Shaping a nanobody against ArdB

One tyrosine, set in a helix of the bacterial protein ArdB, lay at the centre of the site covered by this 116-residue nanobody. Around it the target presented more aromatic rings, mixed with polar and acidic side chains. Every structure here was predicted, and every outcome was inferred from those predictions rather than measured.

The target sequence: MANIVTAKIYGPAQKMRFLPYAFAEFYLQAENYVCSFMKKYAVGYDGGCWEYITYENGACAFIAPDGYQLTLPNYFDEPVSAKEAGIIVALYAYSHFCYVAFERGWQRVNETMAERYHTLRDFTETLPPESQSRIFRAID

The starting nanobody: QLQLVESGGGLVQAGGSLRLSCTASGSISFMGWFRQGPGKEREFVARIFWILGITYYADSVKGRFTISRDNAKNTLYLQMNSLKSEDTAVYYCAAQPKNGVGDYVWGKGTRVTVSS

Numbering runs sequentially along each chain, with no antibody scheme applied. The central tyrosine was ArdB's Tyr99, and the binder's Phe30, Arg47, Gln96 and Tyr104 all lay against it. The site stretched from the target's helical Phe102 and Glu103, past Ser95, His96 and Tyr92, to its loop residues Pro73, Asn74 and Asp140. Each candidate carried substitutions in the binder and was compared with the parent sequence, meaning the best design up to that point.

Candidate 1. Arg47→Tyr was far inferior to the parent sequence by the score. The binder's arginine had rested against target Tyr99 and formed a salt bridge with target Glu103, whereas the tyrosine variant could not be placed reliably. A neutral ring cannot pair with a carboxylate as arginine does, which may account for the loss.

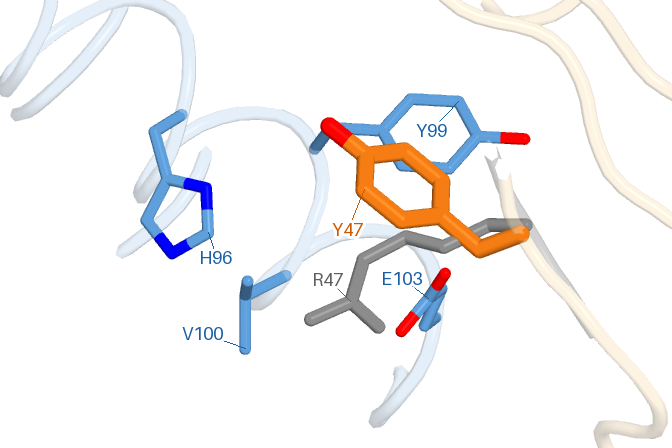
Arg47→Tyr laid onto the parent's pose, with the old side chain gray, the new one orange and target His96, Tyr99, Val100 and Glu103 blue. The close-ups each come from a single predicted structure, whose polar contacts are dashed; the discussion ignores those that don't recur across predictions.

Candidate 2. Met31→Val scored as far inferior. The methionine had only grazed target Tyr99, and the valine variant gave no dependable complex, so the contacts do not explain the drop. One possibility is that methionine supported the nanobody's own fold in a way that a short, branched side chain could not.

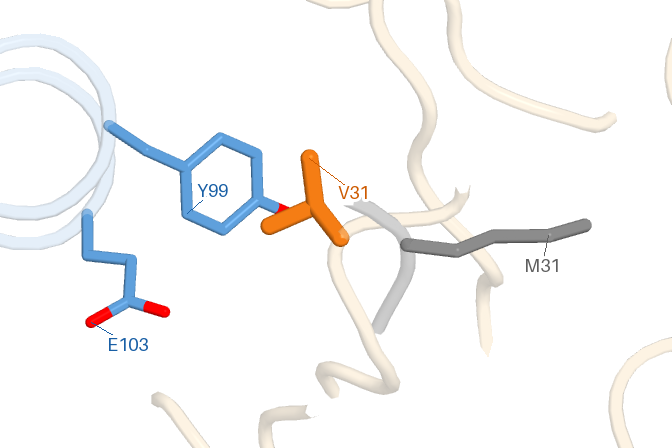
Met31→Val superimposed on the parent's pose, near target Tyr99 and Glu103.

Candidate 3. With Phe49→Leu, the design was inferior by the score. The phenylalanine had leaned on target Tyr92, and with leucine the binder's placement became uncertain. Leucine is also hydrophobic, so greasiness alone seemed insufficient here, and its forked shape may have fitted poorly.

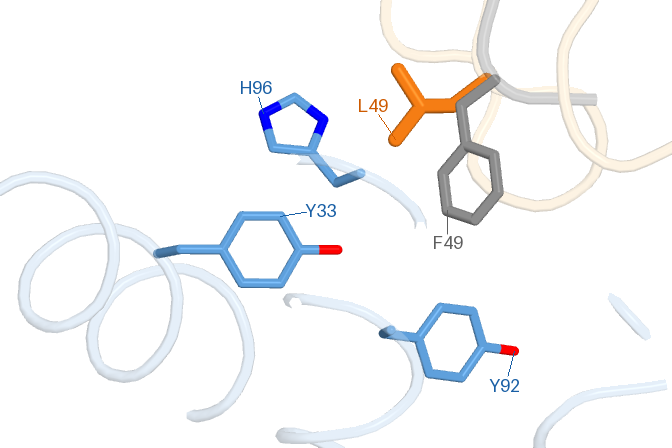
Phe49→Leu with target Tyr33, Tyr92 and His96.

Candidate 4. Arg47→Trp proved far inferior by the score. Arginine's contacts with target Tyr99 and Glu103 gave way to an arrangement too uncertain to read. Tryptophan offers a broad packing surface, but it is rigid and uncharged, and probably made a poor partner for the glutamate.

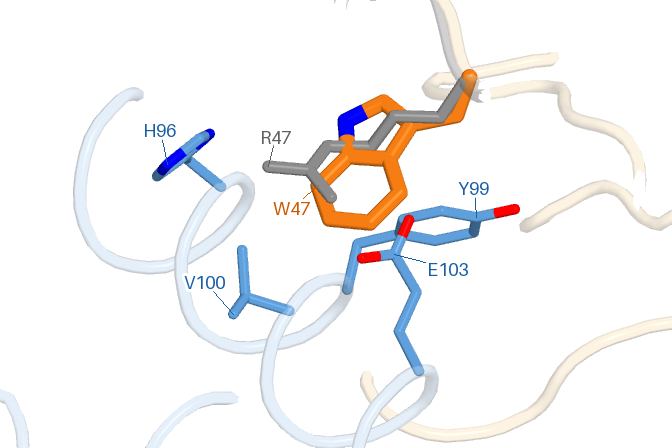
Arg47→Trp laid onto the parent's pose, beside target His96, Tyr99, Val100 and Glu103.

Candidate 5. The score rated Arg47→Leu far inferior, and the starting nanobody remained the parent sequence. Leucine resembles arginine's hydrocarbon stem but lacks the charged tip that had reached target Glu103, and no trustworthy complex emerged. With aromatic and aliphatic replacements faring alike, the missing salt bridge was the simplest shared explanation.

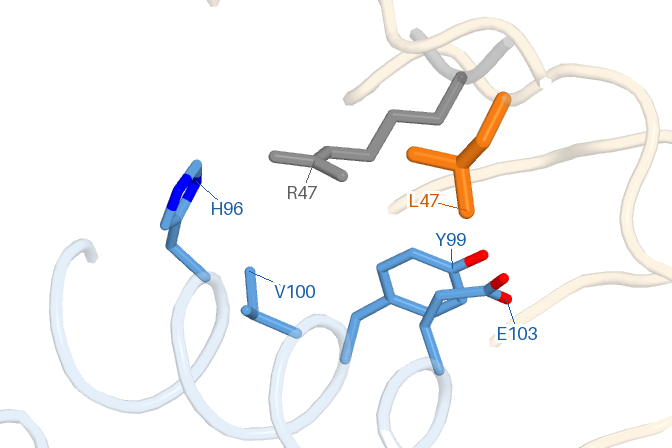
Arg47→Leu among target His96, Tyr99, Val100 and Glu103.

Candidate 6. Phe30→Ile was superior by the score and entered the parent sequence. Phenylalanine had spread across target Ser95, His96 and Tyr99, while isoleucine touched only Tyr99. Elsewhere, binder Leu52 gained a contact with target Phe37. The smaller side chain may have let the surrounding surfaces settle together, even though it touched less of ArdB itself.

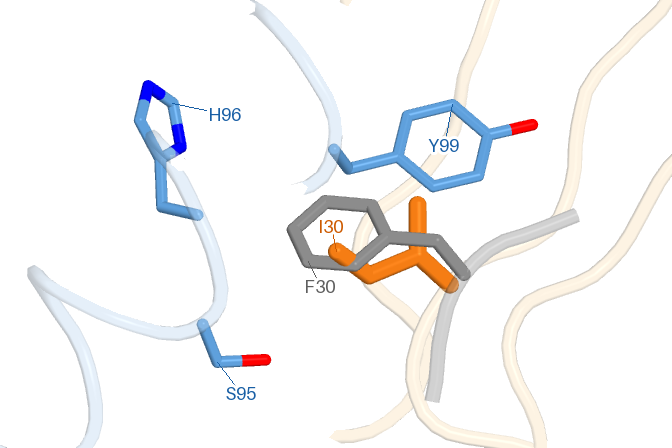
Phe30→Ile with target Ser95, His96 and Tyr99.

Candidate 7. Ile51→Gln came out far inferior by the score. Isoleucine had nestled among target Asn74, Tyr92 and Asp140, where loops met a helix, and the glutamine variant had no reliable placement. Despite its polar neighbours, this spot appeared to favor nonpolar packing, perhaps because an amide is costly to bury without well-aligned hydrogen bonds.

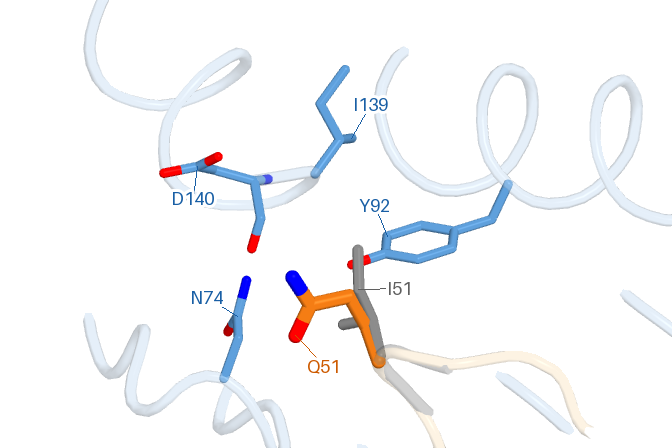
Ile51→Gln overlaid on the parent's pose, with target Asn74, Tyr92, Ile139 and Asp140.

Candidate 8. By the score, Ile51→Ser was far inferior. The prediction left the binder's position unresolved, and serine was probably too small to fill isoleucine's place against target Asn74, Tyr92 and Asp140. Both a long and a short polar residue had now lost heavily, suggesting a need for hydrophobic bulk.

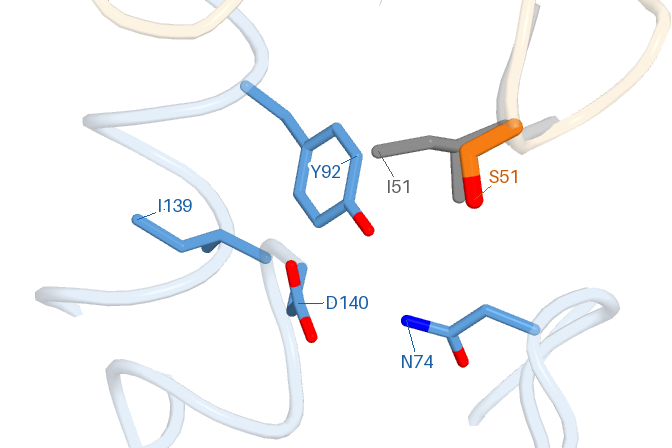
Ile51→Ser laid onto the parent's pose, near target Asn74, Tyr92, Ile139 and Asp140.

Candidate 9. Gln96→Arg gave a far inferior score. The binder's glutamine had hydrogen-bonded to target Ser95 while lying against target Tyr99, and no credible complex was found with arginine. Arginine is longer and charged, and its side chain cannot accept a hydrogen bond, any of which could have mattered in this central position.

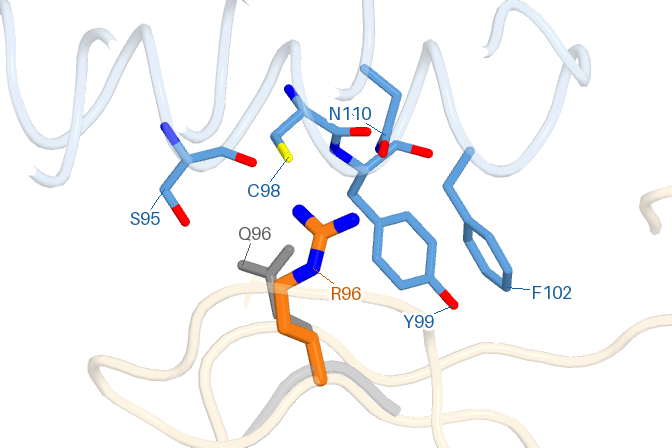
Gln96→Arg superimposed on the parent's pose, with target Ser95, Cys98, Tyr99, Phe102 and Asn110.

Candidate 10. Tyr104→Asp was far inferior by the score. The binder's tyrosine had pressed against target Tyr99 and Phe102 and hydrogen-bonded to target Asn110 and the backbone of target Cys98. The aspartate variant could not be positioned with confidence. It lacked both the ring and the reach, and would likely have put a charge against an aromatic patch.

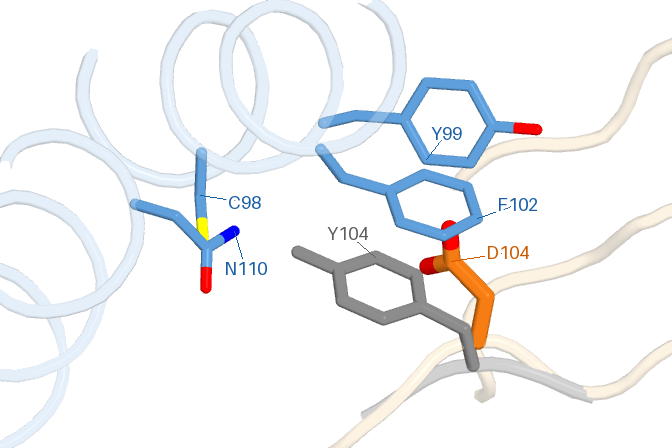
Tyr104→Asp overlaid on the parent's pose, beside target Cys98, Tyr99, Phe102 and Asn110.

Candidate 11. Phe49→Met scored as far superior and was carried forward alongside Ile30. In the parent sequence of this round, the phenylalanine lay against target His96, and methionine kept that contact. The backbone of binder Gly32 also gained a hydrogen bond to target Tyr99. A flexible, unbranched chain may have allowed a closer fit than either a ring or leucine's fork, although leucine had been tested in an earlier parent.

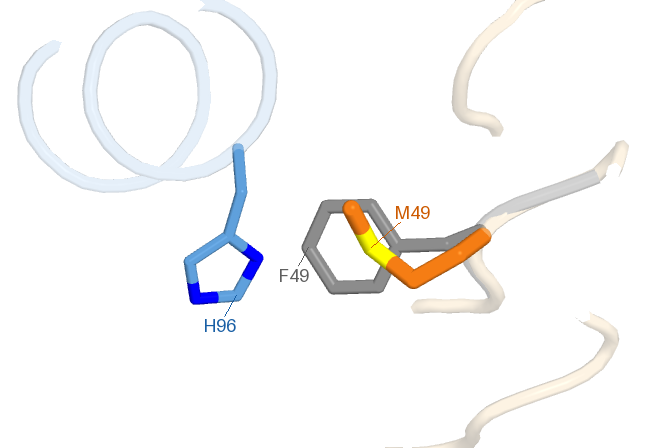
Phe49→Met next to target His96.

Candidate 12. Ala94→Leu was about level with the parent sequence by the score and was not kept. Leucine preserved alanine's backbone hydrogen bond to target Tyr99 and its contact with target Phe102, and added packing against Tyr99. Binder Arg47 gained a hydrogen bond to target His96, and binder Tyr104 gained packing against target Cys98, but binder Phe34 lost touch with target Phe102. The extra bulk seemed to trade contacts without improving the overall fit.

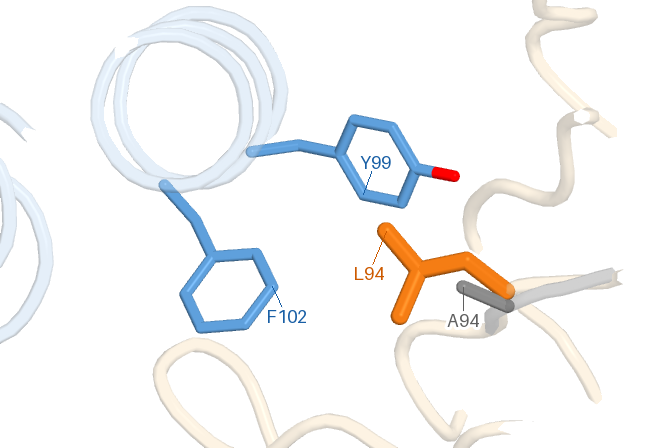
Ala94→Leu with target Tyr99 and Phe102.

Candidate 13. Ala94→Leu + Gly100→Arg left the score essentially unchanged, so the parent sequence stood. Leucine again added packing against target Tyr99, while binder Phe34 again parted from target Phe102. Neither glycine nor arginine at binder position 100 made a lasting contact with ArdB, consistent with the pair behaving much like the leucine alone.

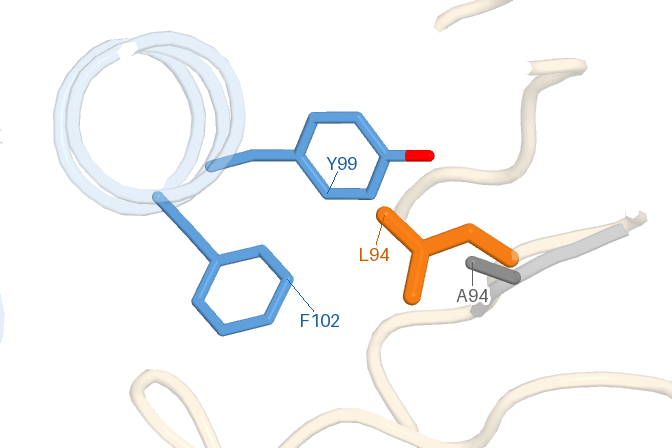
The Ala94→Leu substitution of this pair, beside target Tyr99 and Phe102.

Candidate 14. Arg47→Tyr, now in the parent sequence carrying Ile30 and Met49, was inferior by the score. This time the complex could be interpreted: tyrosine lay against target His96 and Tyr99 and hydrogen-bonded to the histidine, but arginine's packing and salt bridge with target Glu103 were gone. The improved surroundings may have softened the loss, yet the new contacts apparently did not replace the charge pair.

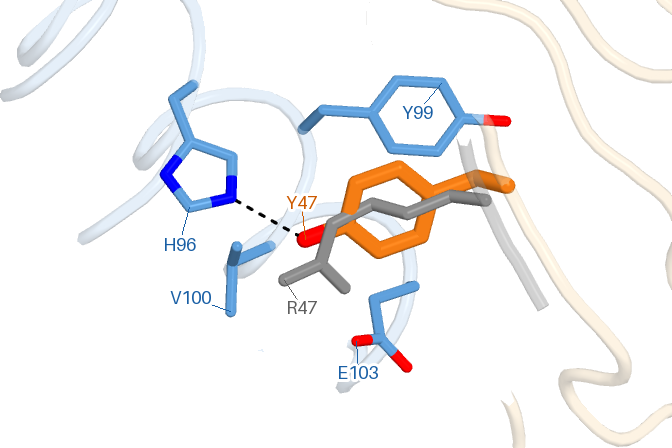
Arg47→Tyr with target His96, Tyr99, Val100 and Glu103.

Candidate 15. The score placed Asn99→Gly as inferior, and the asparagine stayed. It had only brushed target Arg121, and glycine made similarly faint contact with target Tyr117 and His118. Elsewhere, the backbone hydrogen bond from binder Gly32 to target Tyr99 disappeared. Glycine may have loosened the binder's loop and shifted its seating, though the local contacts explain little.

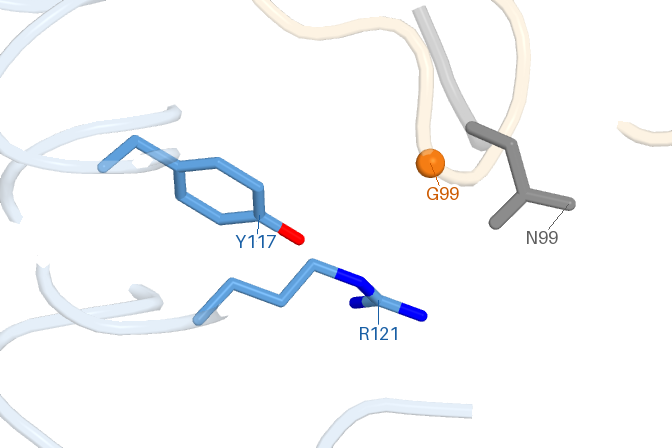
Asn99→Gly near target Tyr117 and Arg121.

Candidate 16. Ser29→Asp + Gly100→Arg was superior by the score, and both substitutions were kept. Where serine had scarcely reached target Ser95, aspartate hydrogen-bonded to it. The new arginine just skimmed target His118, whereas glycine had held no steady contact. Binder Phe34 also gained packing against target Tyr99, and binder Asn99 formed a hydrogen bond with target Arg121. Aspartate is a good acceptor for a serine hydroxyl, but it was never tested alone, so the gain belongs to the pair.

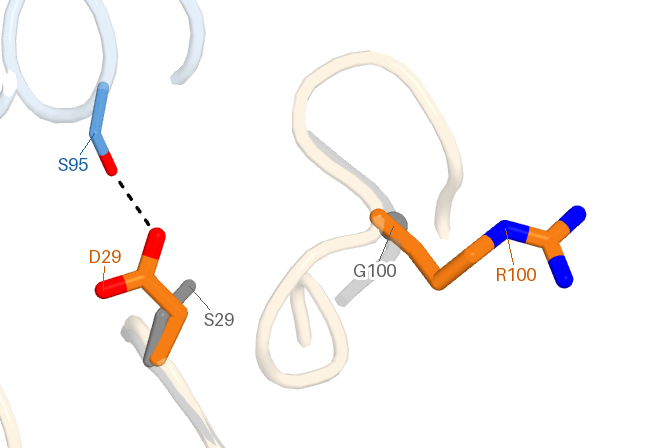
Ser29→Asp + Gly100→Arg, with target Ser95 drawn.

The best design overall was candidate 16, which carried Ser29→Asp + Phe30→Ile + Phe49→Met + Gly100→Arg. It was far superior to the starting nanobody by the score, and its interface was predicted with confidence.

The final sequence: QLQLVESGGGLVQAGGSLRLSCTASGSIDIMGWFRQGPGKEREFVARIMWILGITYYADSVKGRFTISRDNAKNTLYLQMNSLKSEDTAVYYCAAQPKNRVGDYVWGKGTRVTVSS

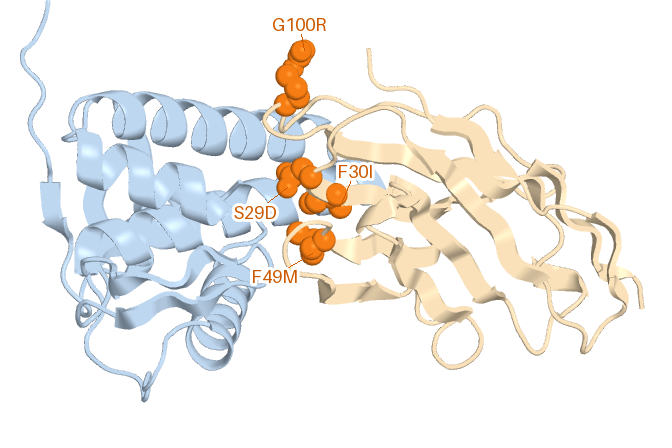
The whole final complex, with ArdB pale blue, the nanobody pale orange and the side chains that differ from the start as orange spheres.

What ArdB wanted, in these predictions, was a close fit around its Tyr99. They favored a compact hydrophobic isoleucine at binder position 30 and a flexible methionine at 49, each over phenylalanine. In the best design, the backbones of binder Gly32 and Ala94 came close enough to hydrogen-bond to that target tyrosine.

Around this centre, the predictions favored arginine at binder position 47 to pair with target Glu103, and hydrophobic bulk at binder position 51 against target Tyr92. They also favored a neutral amide at binder position 96 for target Ser95, and a tyrosine at binder position 104 to combine aromatic packing with hydrogen bonds. The binder's Asp29 and Arg100 were favored as a pair.

The binder changes to avoid, on the same computed evidence, were removing the charge at 47, making 51 polar, and placing arginine at 96 or aspartate at 104. Leucine was disfavored at 49 and brought no net gain at 94. The predictions also favored keeping the binder's Met31 and Asn99, which hardly touched ArdB when they were replaced and still proved costly to lose.